# A helical minibinder for a Pedobacter TenI domain protein

The target is a thiamine phosphate synthase/TenI domain-containing protein from Pedobacter, and the sequence here may be just one domain of it. The binding site centres on a helix and the loop that follows it, with a strand and another helical segment alongside. All structures and binding outcomes described here are computed predictions, and none has been measured.

Target sequence: MNVIVIANPAIIDNESNKINQLFESGLDIFHLRKDSCTSAYCKQLISEIDEVYHDRIALHQYHELTDYFGIKRLHYKEEHRKQLQEAKTMFNLKGTVLSTSIHQLEEVNNLQGFDYTFFGPVFNSISKPGYAGVLNQDFKLPQRLNSTKLIALGGIDAENAETLHSMGFDGVALLGFIWNDPSKAIRNFKSIQERC

Starting minibinder, 77 residues: SREALEEMKEFLDEAKEDTNAAAEKFRNLMKKAKEEYKGSGEEVQAKLDEIQEIFNEKLLAVLDGIFQLQDIVEALL

The two are predicted to dock like this:
Amino acid sequence: MNVIVIANPAIIDNESNKINQLFESGLDIFHLRKDSCTSAYCKQLISEIDEVYHDRIALHQYHELTDYFGIKRLHYKEEHRKQLQEAKTMFNLKGTVLSTSIHQLEEVNNLQGFDYTFFGPVFNSISKPGYAGVLNQDFKLPQRLNSTKLIALGGIDAENAETLHSMGFDGVALLGFIWNDPSKAIRNFKSIQERC
Amino acid sequence: SREALEEMKEFLDEAKEDTNAAAEKFRNLMKKAKEEYKGSGEEVQAKLDEIQEIFNEKLLAVLDGIFQLQDIVEALL
């Protein structure tokens, strides 16, 4: 099962070193997203990540940095993806990996051209914040009609990650579990790897 | 001012719509070209695919710029 880490929205001290350590520990893909950062900050952050990992970085912002670093992974948030779909724009770019987000599962079969999508919050939509791991027993994934992979997002930790594979998710995306206490980022990442 | 930000938001919506209209015109031209050269062999079809790929890349770059500006303006409103 694929394990993805999404950047903390706020800047974290020494986060490039932690990102390199996540990749050294076997991270598949890192999604770079920040609420308030300059293009220069993102450029510096990527330059501090080992060049061998650059083809596993997905950009949420500053997509022009793909040309600068040879990055081939672009993410379009739900709002922008819907605008592109409304424009009937073709996304099947040679050598480019595209990702997006959905909040309605029925949309998973309407994502032709995207290699994967986040769906969430999986646990936060089912349980209160801080409430561990109660899945709705009536929850069912739709039959997938295309090759777009489905990545679970929201409220994922070491106790609930394993069940997402049995539910039919292709992977998990971690955010708060990694970055809420950055001193534990690597340990917490490895705990997910051991269970997936 | 808030009025100026609302005017920028409207301009960006218009820019997006103009970009979408150009994309639809190009799509129609590509459809015509692929039909007119149907049966012209793999080299011609590969060249038409290349033209479409370049256009798609440039179109995404333009839309990405518009999306980025929309996000900035929306955050200020």
């Amino acid at each position: 099962m694929n394990v993805i880490v999404i950047a903390n929205p706020a800047i974290i001290d020494n986060e490039s070193n932690k990102i390199n350590q996540l990749f050294e520990s076997g991270l598949d893909i890192f999604h770079l997203r920040k609420d308030s950062c300059t293009s220069a900050y993102c450029k510096q952050l990527i330059s501090e990540i080992d060049e061998v990992y650059h083809d596993r970085i997905a950009l949420h912002q500053y997509h022009e940095l793909t040309d600068y670093f040879g990055i081939k992974r672009l993410h379009y948030k739900e709002e922008h993806r819907k605008q592109l779909q409304e424009a009937k724009t073709m996304f099947n770019l040679k050598g480019t990996v595209l990702s997006t987000s959905i909040h309605q599962l029925e949309e998973v079969n309407n994502l032709q051209g995207f290699d994967y999508t986040f769906f969430g919050p999986v646990f936060n939509s089912i349980s209160k914040p801080g409430y561990a791991g109660v899945l709705n027993q009536d929850f069912k994934l739709p039959q997938r009609l295309n090759s777009t992979k489905l990545i679970a997002l929201g409220g994922i930790d070491a106790e609930n990650a394993e069940t997402l594979h049995s539910m039919g998710f292709d992977g998990v995306a971690l955010l708060g579990f990694i970055w809420n206490d950055p001193s534990k980022a690597i340990r917490n990442f490895k705990s997910i790897q051991e269970r997936c | 001012s808030r009025e100026a930000l609302e005017e920028m938001k409207e301009f960006l919506d218009e820019a997006k719509e103009d970009t979408n209209a150009a994309a639809e015109k190009f799509r129609n031209l590509m459809k015509k070209a692929k039909e007119e050269y149907k049966g012209s062999g793999e080299e011609v079809q590969a060249k038409l695919d290349e033209i479409q790929e370049i256009f798609n890349e440039k179109l995404l770059a333009v839309l990405d710029g518009i999306f980025q500006l929309q996000d900035i303006v929306e955050a200020l409103l």

The binder meets the site with two helices. On helix 1, its K16 and N20 rest against target Q83 and A87, while its R27 hydrogen bonds to the backbone of target A87 and K88. On helix 2, binder L59, L60, L63 and F67 form a hydrophobic strip, with D64 and D71 making polar contacts beside it. Each design below is made from the running best and ranked against it.

## Along helix 2

The first design carries E53I and ranks about the same as the start. Binder E53 only grazes target K94, and the isoleucine finds no lasting partner, while binder L60 loses touch with target F91. Position 53 seems too peripheral for this swap to matter, and the mutation is not kept.

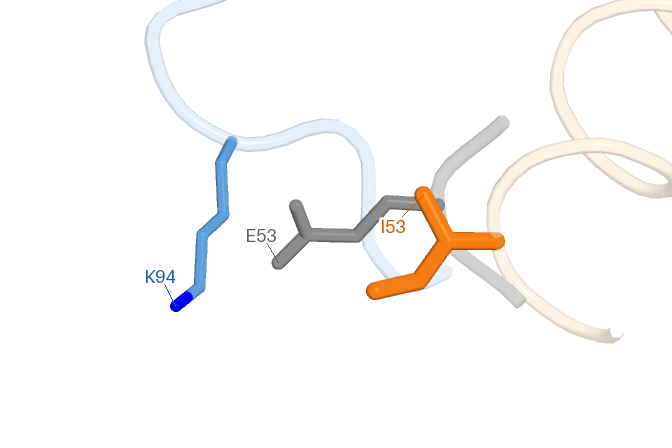
E53I near target K94, with the old side chain in gray, the new one in orange and the target in blue. In every panel, a dashed line is a polar contact in that particular model; only those that persist from model to model count as bonds in the text.

With D71P, the design ranks worse. Binder D71 forms a salt bridge with target K77 and a hydrogen bond with H80, despite the like charge of target E79 nearby. The proline variant has no reliable predicted placement. Proline removes the charge and tends to disrupt helices, and either could be responsible. D71 stays.

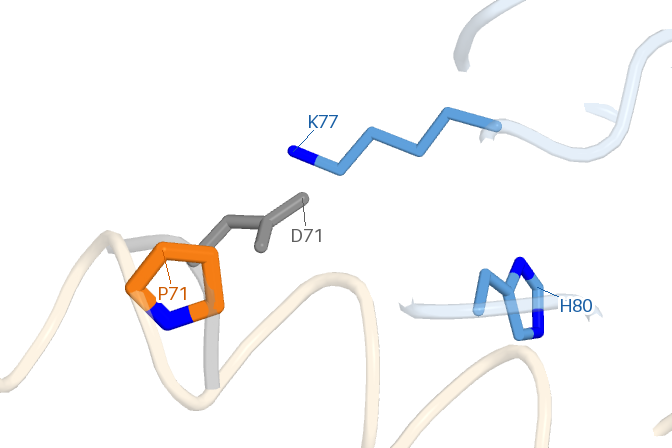
D71P beside target K77 and H80.

The pair F67Q/Q70L also ranks worse and is dropped. Binder F67 nestles among target Y76, H80, Q83 and L84, whereas binder Q70 merely brushes Q83. With both changed, it is unclear how the binder sits. Losing the aromatic ring is the likelier cause, though this design cannot separate the mutations.

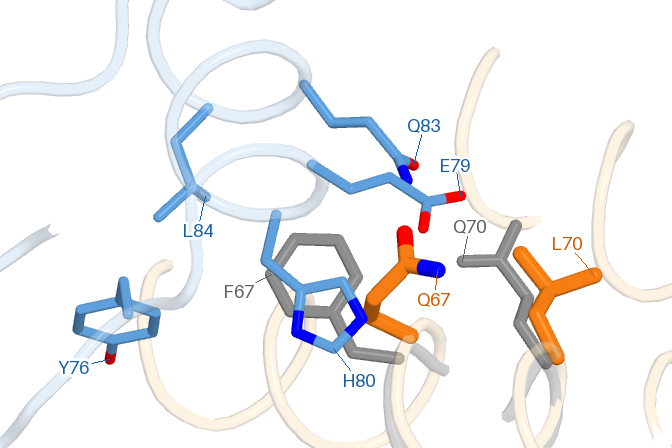
F67Q/Q70L laid onto the earlier design's pose, with target Y76, E79, H80, Q83 and L84.

L60Y leaves the ranking essentially unchanged. Binder L60 lies against target Y76 and F91, and tyrosine keeps those partners while reaching L93 as well. There appears to be room for a ring, but the added contact brings no clear gain in predicted binding, so the start remains the running best.

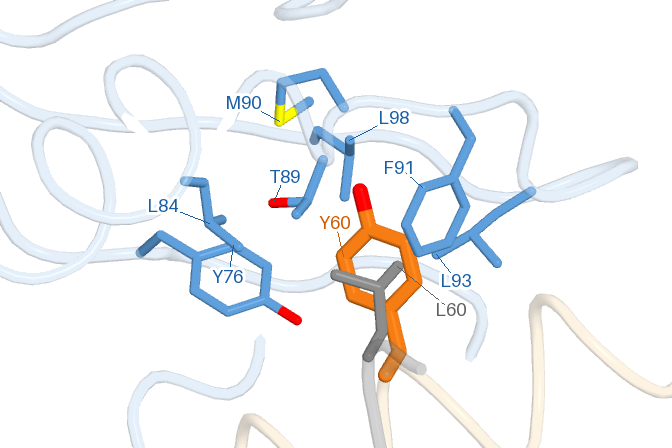
L60Y among target residues including Y76, F91 and L93.

## Around the target's helix

Next comes N20K, which ranks better and becomes the running best. Binder N20 leans on target A87, whereas the longer, positively charged lysine forms a salt bridge with target E86. That charge pairing plausibly explains the gain. Elsewhere, binder N56 picks up a hydrogen bond to the backbone of target M90, while binder D64 and D71 lose theirs to target Y76 and H80, respectively.

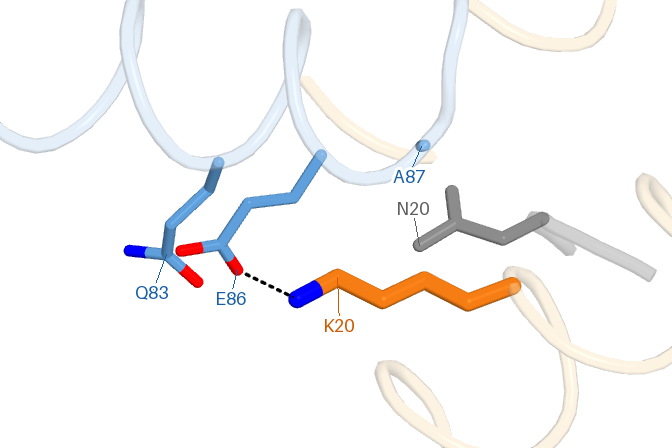
N20K with target Q83, E86 and A87.

On its own, F67Q ranks far worse. In the running best, the phenylalanine covers target H80, Q83 and L84, and with glutamine there the binder has no convincing position. A flexible polar amide is probably a poor substitute for a broad nonpolar ring against this face of the target helix. F67 is retained.

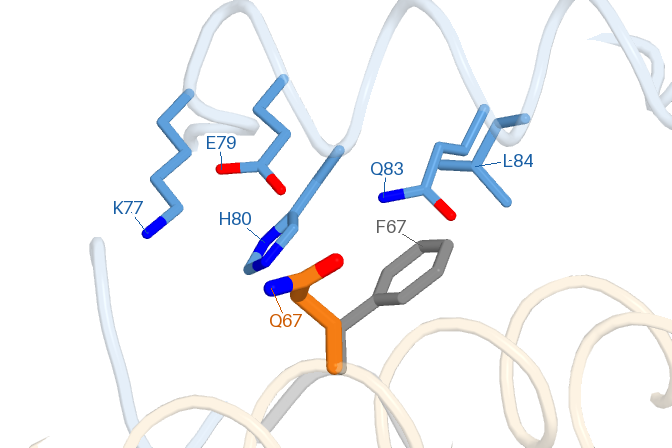
F67Q laid onto the earlier design's pose, with target K77, E79, H80, Q83 and L84.

The design with E24R/R27F ranks better, and both mutations carry forward. Binder E24 has no consistent contact, but arginine hydrogen bonds to the backbone of target E86 and lies along E86, A87 and K88. At binder position 27, phenylalanine gives up the backbone hydrogen bonds and settles against target K88 and T89.

Other contacts shift too. Binder K20 now touches target A87 and gains a hydrogen bond to Q83, which binder K16 loses, and binder Q52 meets target M90. Replacing an acid with a base near target E86 may help, as may the new ring, but neither mutation can be credited alone.

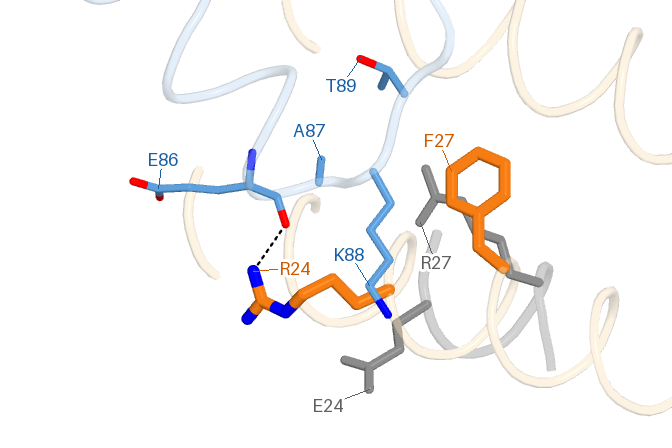
E24R/R27F with target E86, A87, K88 and T89.

Introducing E17F gives a design that ranks far worse. Binder E17 only skims target Q83, and phenylalanine makes no stable contact in its place. The other difference is that binder D64 comes to rest against target Y76. These contacts do not explain so large a drop, and the mutation is discarded.

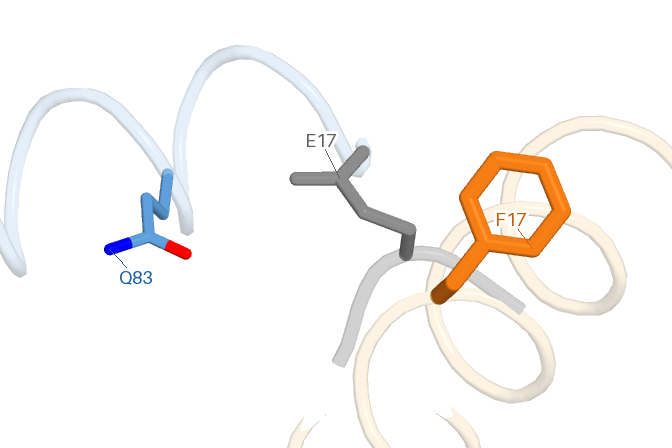
E17F near target Q83.

K20Y/A23V likewise ranks far worse and is set aside. Binder K20 has its salt bridge to target E86, its hydrogen bond to Q83 and contact with A87, which binder A23 just reaches. The variant cannot be placed with confidence. Tyrosine cannot supply the charge, and valine may crowd target A87, so either could contribute.

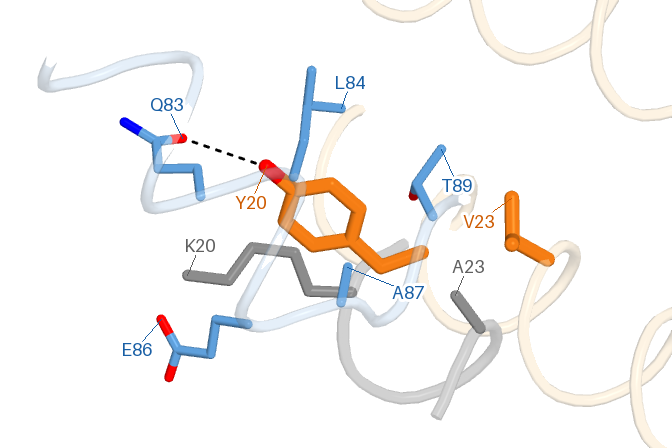
K20Y/A23V with target Q83, L84, E86, A87 and T89.

## The central patch and its polar rim

For D64H/F67Y, the ranking is far worse. Binder D64 sits against target H63 and hydrogen bonds to it, with binder F67 on the target helix nearby. No dependable arrangement emerges once both are replaced. Histidine removes the carboxylate and tyrosine adds a hydroxyl that may fit poorly, but their effects are entangled. Neither is kept.

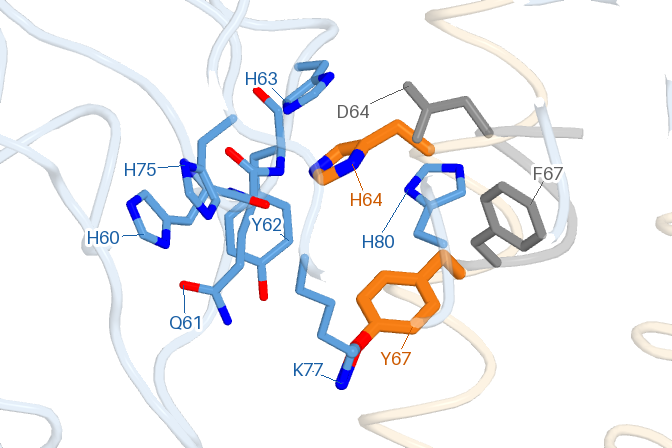
D64H/F67Y with target residues including Y62, H63, K77 and H80.

Combining K20E/Q52D also ranks far worse, leaving the running best as it is. Binder K20 pairs with target E86 and binder Q52 touches target M90, while the more acidic variant has no trustworthy docked position. Repulsion from E86 is a reasonable suspect, although shortening and charging residue 52 could matter too.

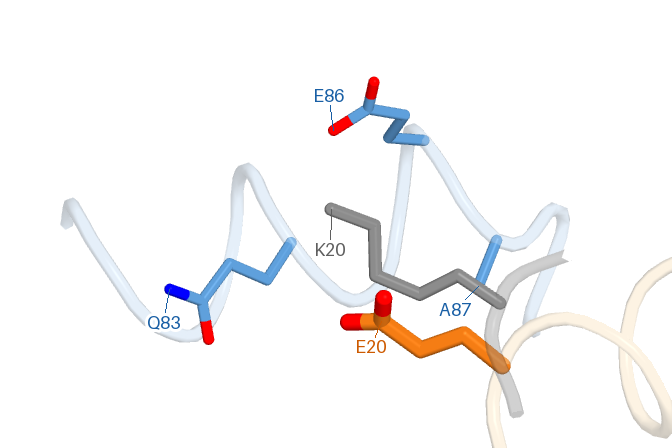
The K20E mutation with target Q83, E86 and A87.

L63W/Q68H ranks worse and is not adopted. Binder L63 contacts target L84, and tryptophan spreads over Q83 and A87 as well. Binder Q68 lightly brushes target Y62, H63 and E64, whereas histidine rests on Y62. Binder Q70 also gains a hydrogen bond to target E79. The added contacts do not account for the decline, a reminder that touching more of the target need not improve predicted binding.

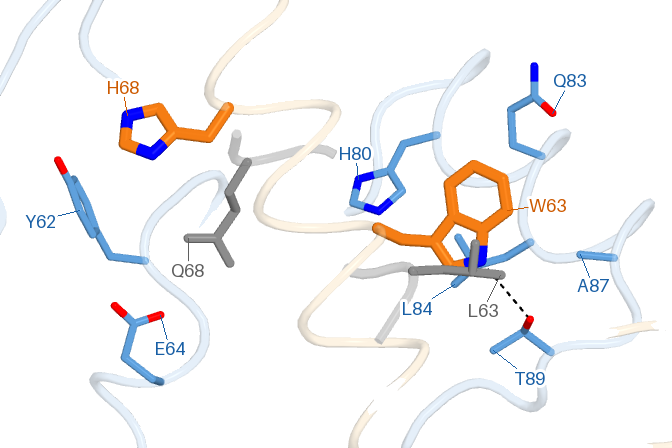
L63W/Q68H with target residues including Y62, Q83, L84 and A87.

Taken alone, K20E ranks far worse. Lysine's salt bridge to target E86 and hydrogen bond to Q83 give way to an uncertain binding mode, so this mutation is damaging even without Q52D. Together with N20K, it suggests that the position favors a positive charge opposite E86. The lysine stays.

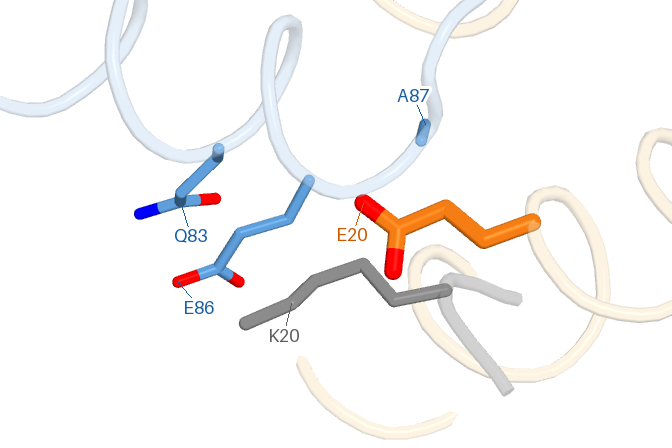
K20E beside target Q83, E86 and A87.

## The target's loops

The L60I design ranks better and takes over as the running best. By now binder L60 lies against target L84, T89 and L93. Isoleucine keeps T89 and L93, and binder D64 gains both a hydrogen bond and close contact with target Y76. Isoleucine is the same size as leucine but branches nearer the backbone, so shape may count for more than bulk here, which also fits the neutral result for tyrosine.

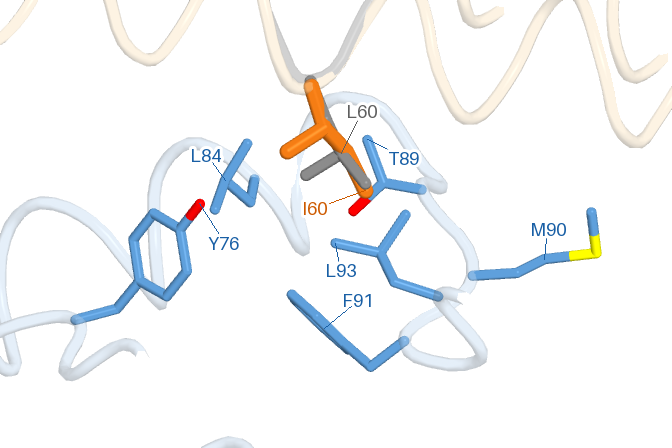
L60I with target residues including Y76, L84, T89 and L93.

With F67I/Q68L, the design ranks far worse and is dropped. Binder F67 covers target H80, Q83 and L84, and binder Q68 now rests on target Y62, but the variant finds no well-defined seat. Both replacements are nonpolar, so hydrophobicity alone seems insufficient. The flat ring may be needed, though Q68L could share the blame.

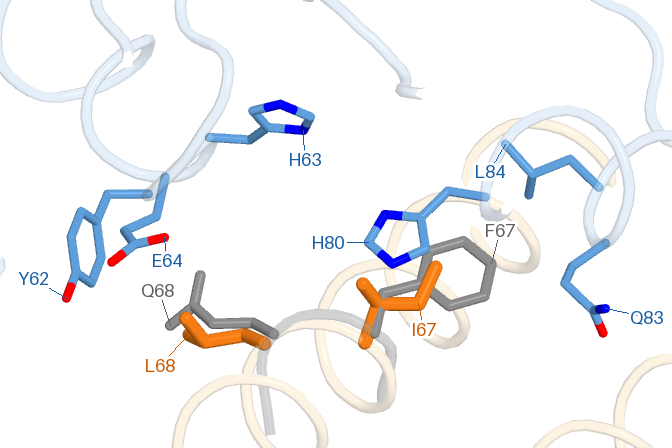
F67I/Q68L laid onto the earlier design's pose, with target Y62, H63, E64, H80, Q83 and L84.

F27S/N56F ranks far worse as well. Binder F27 lies on target K88 and T89, whereas serine hardly reaches K88. At binder position 56, phenylalanine contacts target T89 and M90 but forfeits asparagine's hydrogen bond to the M90 backbone. Binder L59 also loses T89. A poorer fit along this loop is plausible, with neither mutation singled out, and both are discarded.

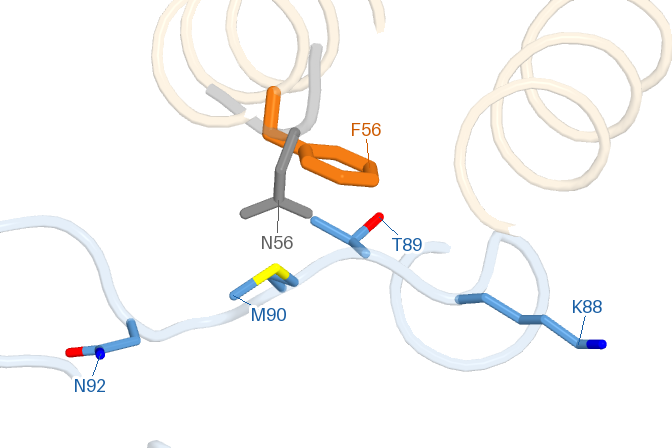
The N56F mutation with target K88, T89, M90 and N92.

## The face of helix 1

The mutation K16L ranks better and joins the running best. Lysine and leucine both lean on target Q83, so the contacts offer no clear explanation. Leucine may suit a role that calls for nonpolar surface more than charge, or it may ease repulsion from binder K20 one helical turn away.

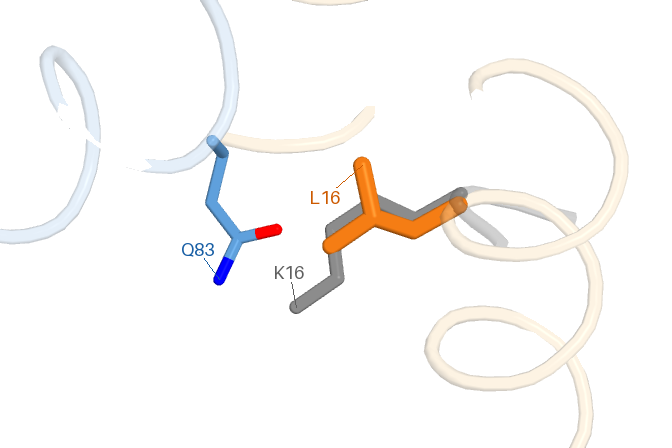
K16L against target Q83.

Adding A23G/A61K yields a design that ranks better, and both mutations are kept. Binder A23 rests on target A87, while glycine only grazes A87 and K88. Binder position 61 has no persistent target contact before or after, and binder F27 loses target T89. The contacts leave the gain unexplained, and it could come from either mutation or both.

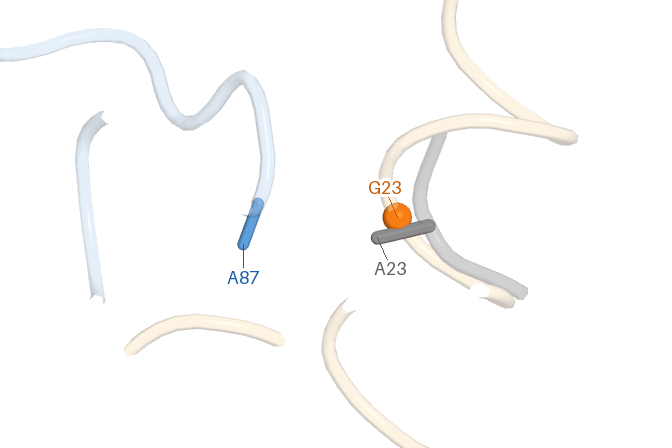
The A23G mutation beside target A87.

## The interface as a whole

The overall best design carries K16L/N20K/A23G/E24R/R27F/L60I/A61K. It ranks far better than the start, and its interface is predicted with confidence.

Final sequence: SREALEEMKEFLDEALEDTKAAGRKFFNLMKKAKEEYKGSGEEVQAKLDEIQEIFNEKLIKVLDGIFQLQDIVEALL

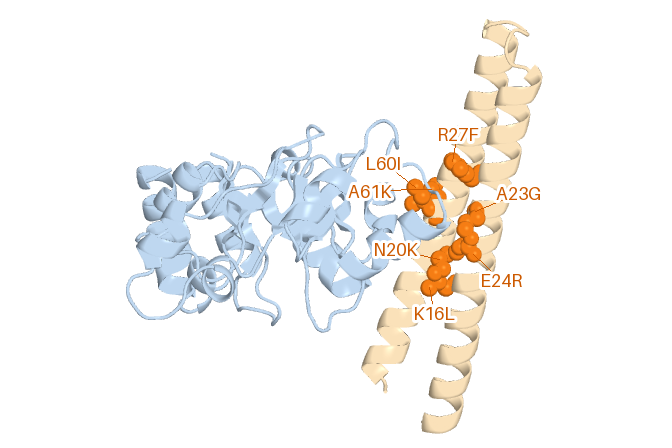
The final complex, with the target in pale blue, the binder in pale orange and side chains that differ from the start as orange spheres.

The predictions most clearly favor phenylalanine at binder position 67, against target H80, Q83 and L84, and lysine at binder position 20, paired with target E86. Single mutations also support isoleucine at binder position 60, against target T89 and L93, and leucine at binder position 16, against target Q83. Binder R24 and F27, which meet the end of the target helix and the start of its loop, are favored as a pair, as are G23 and K61.

The best model also keeps binder L59 and L63 on target T89 and L84, and binder Q52 and Q68 on target M90 and Y62. Polar links run from binder N56 to the target M90 backbone, from binder D64 to target H63 and Y76, and from binder D71 to target K77, although their individual worth is less certain.

On the binder, the predictions argue against an acid at 20, glutamine at 67, proline at 71 and phenylalanine at 17. Paired mutations add more tentative warnings against other replacements for F67, a small residue at 27, and extra bulk at 23, 56 or 63. Overall, they favor a well-fitted nonpolar strip with complementary charges beside it over simply adding larger side chains.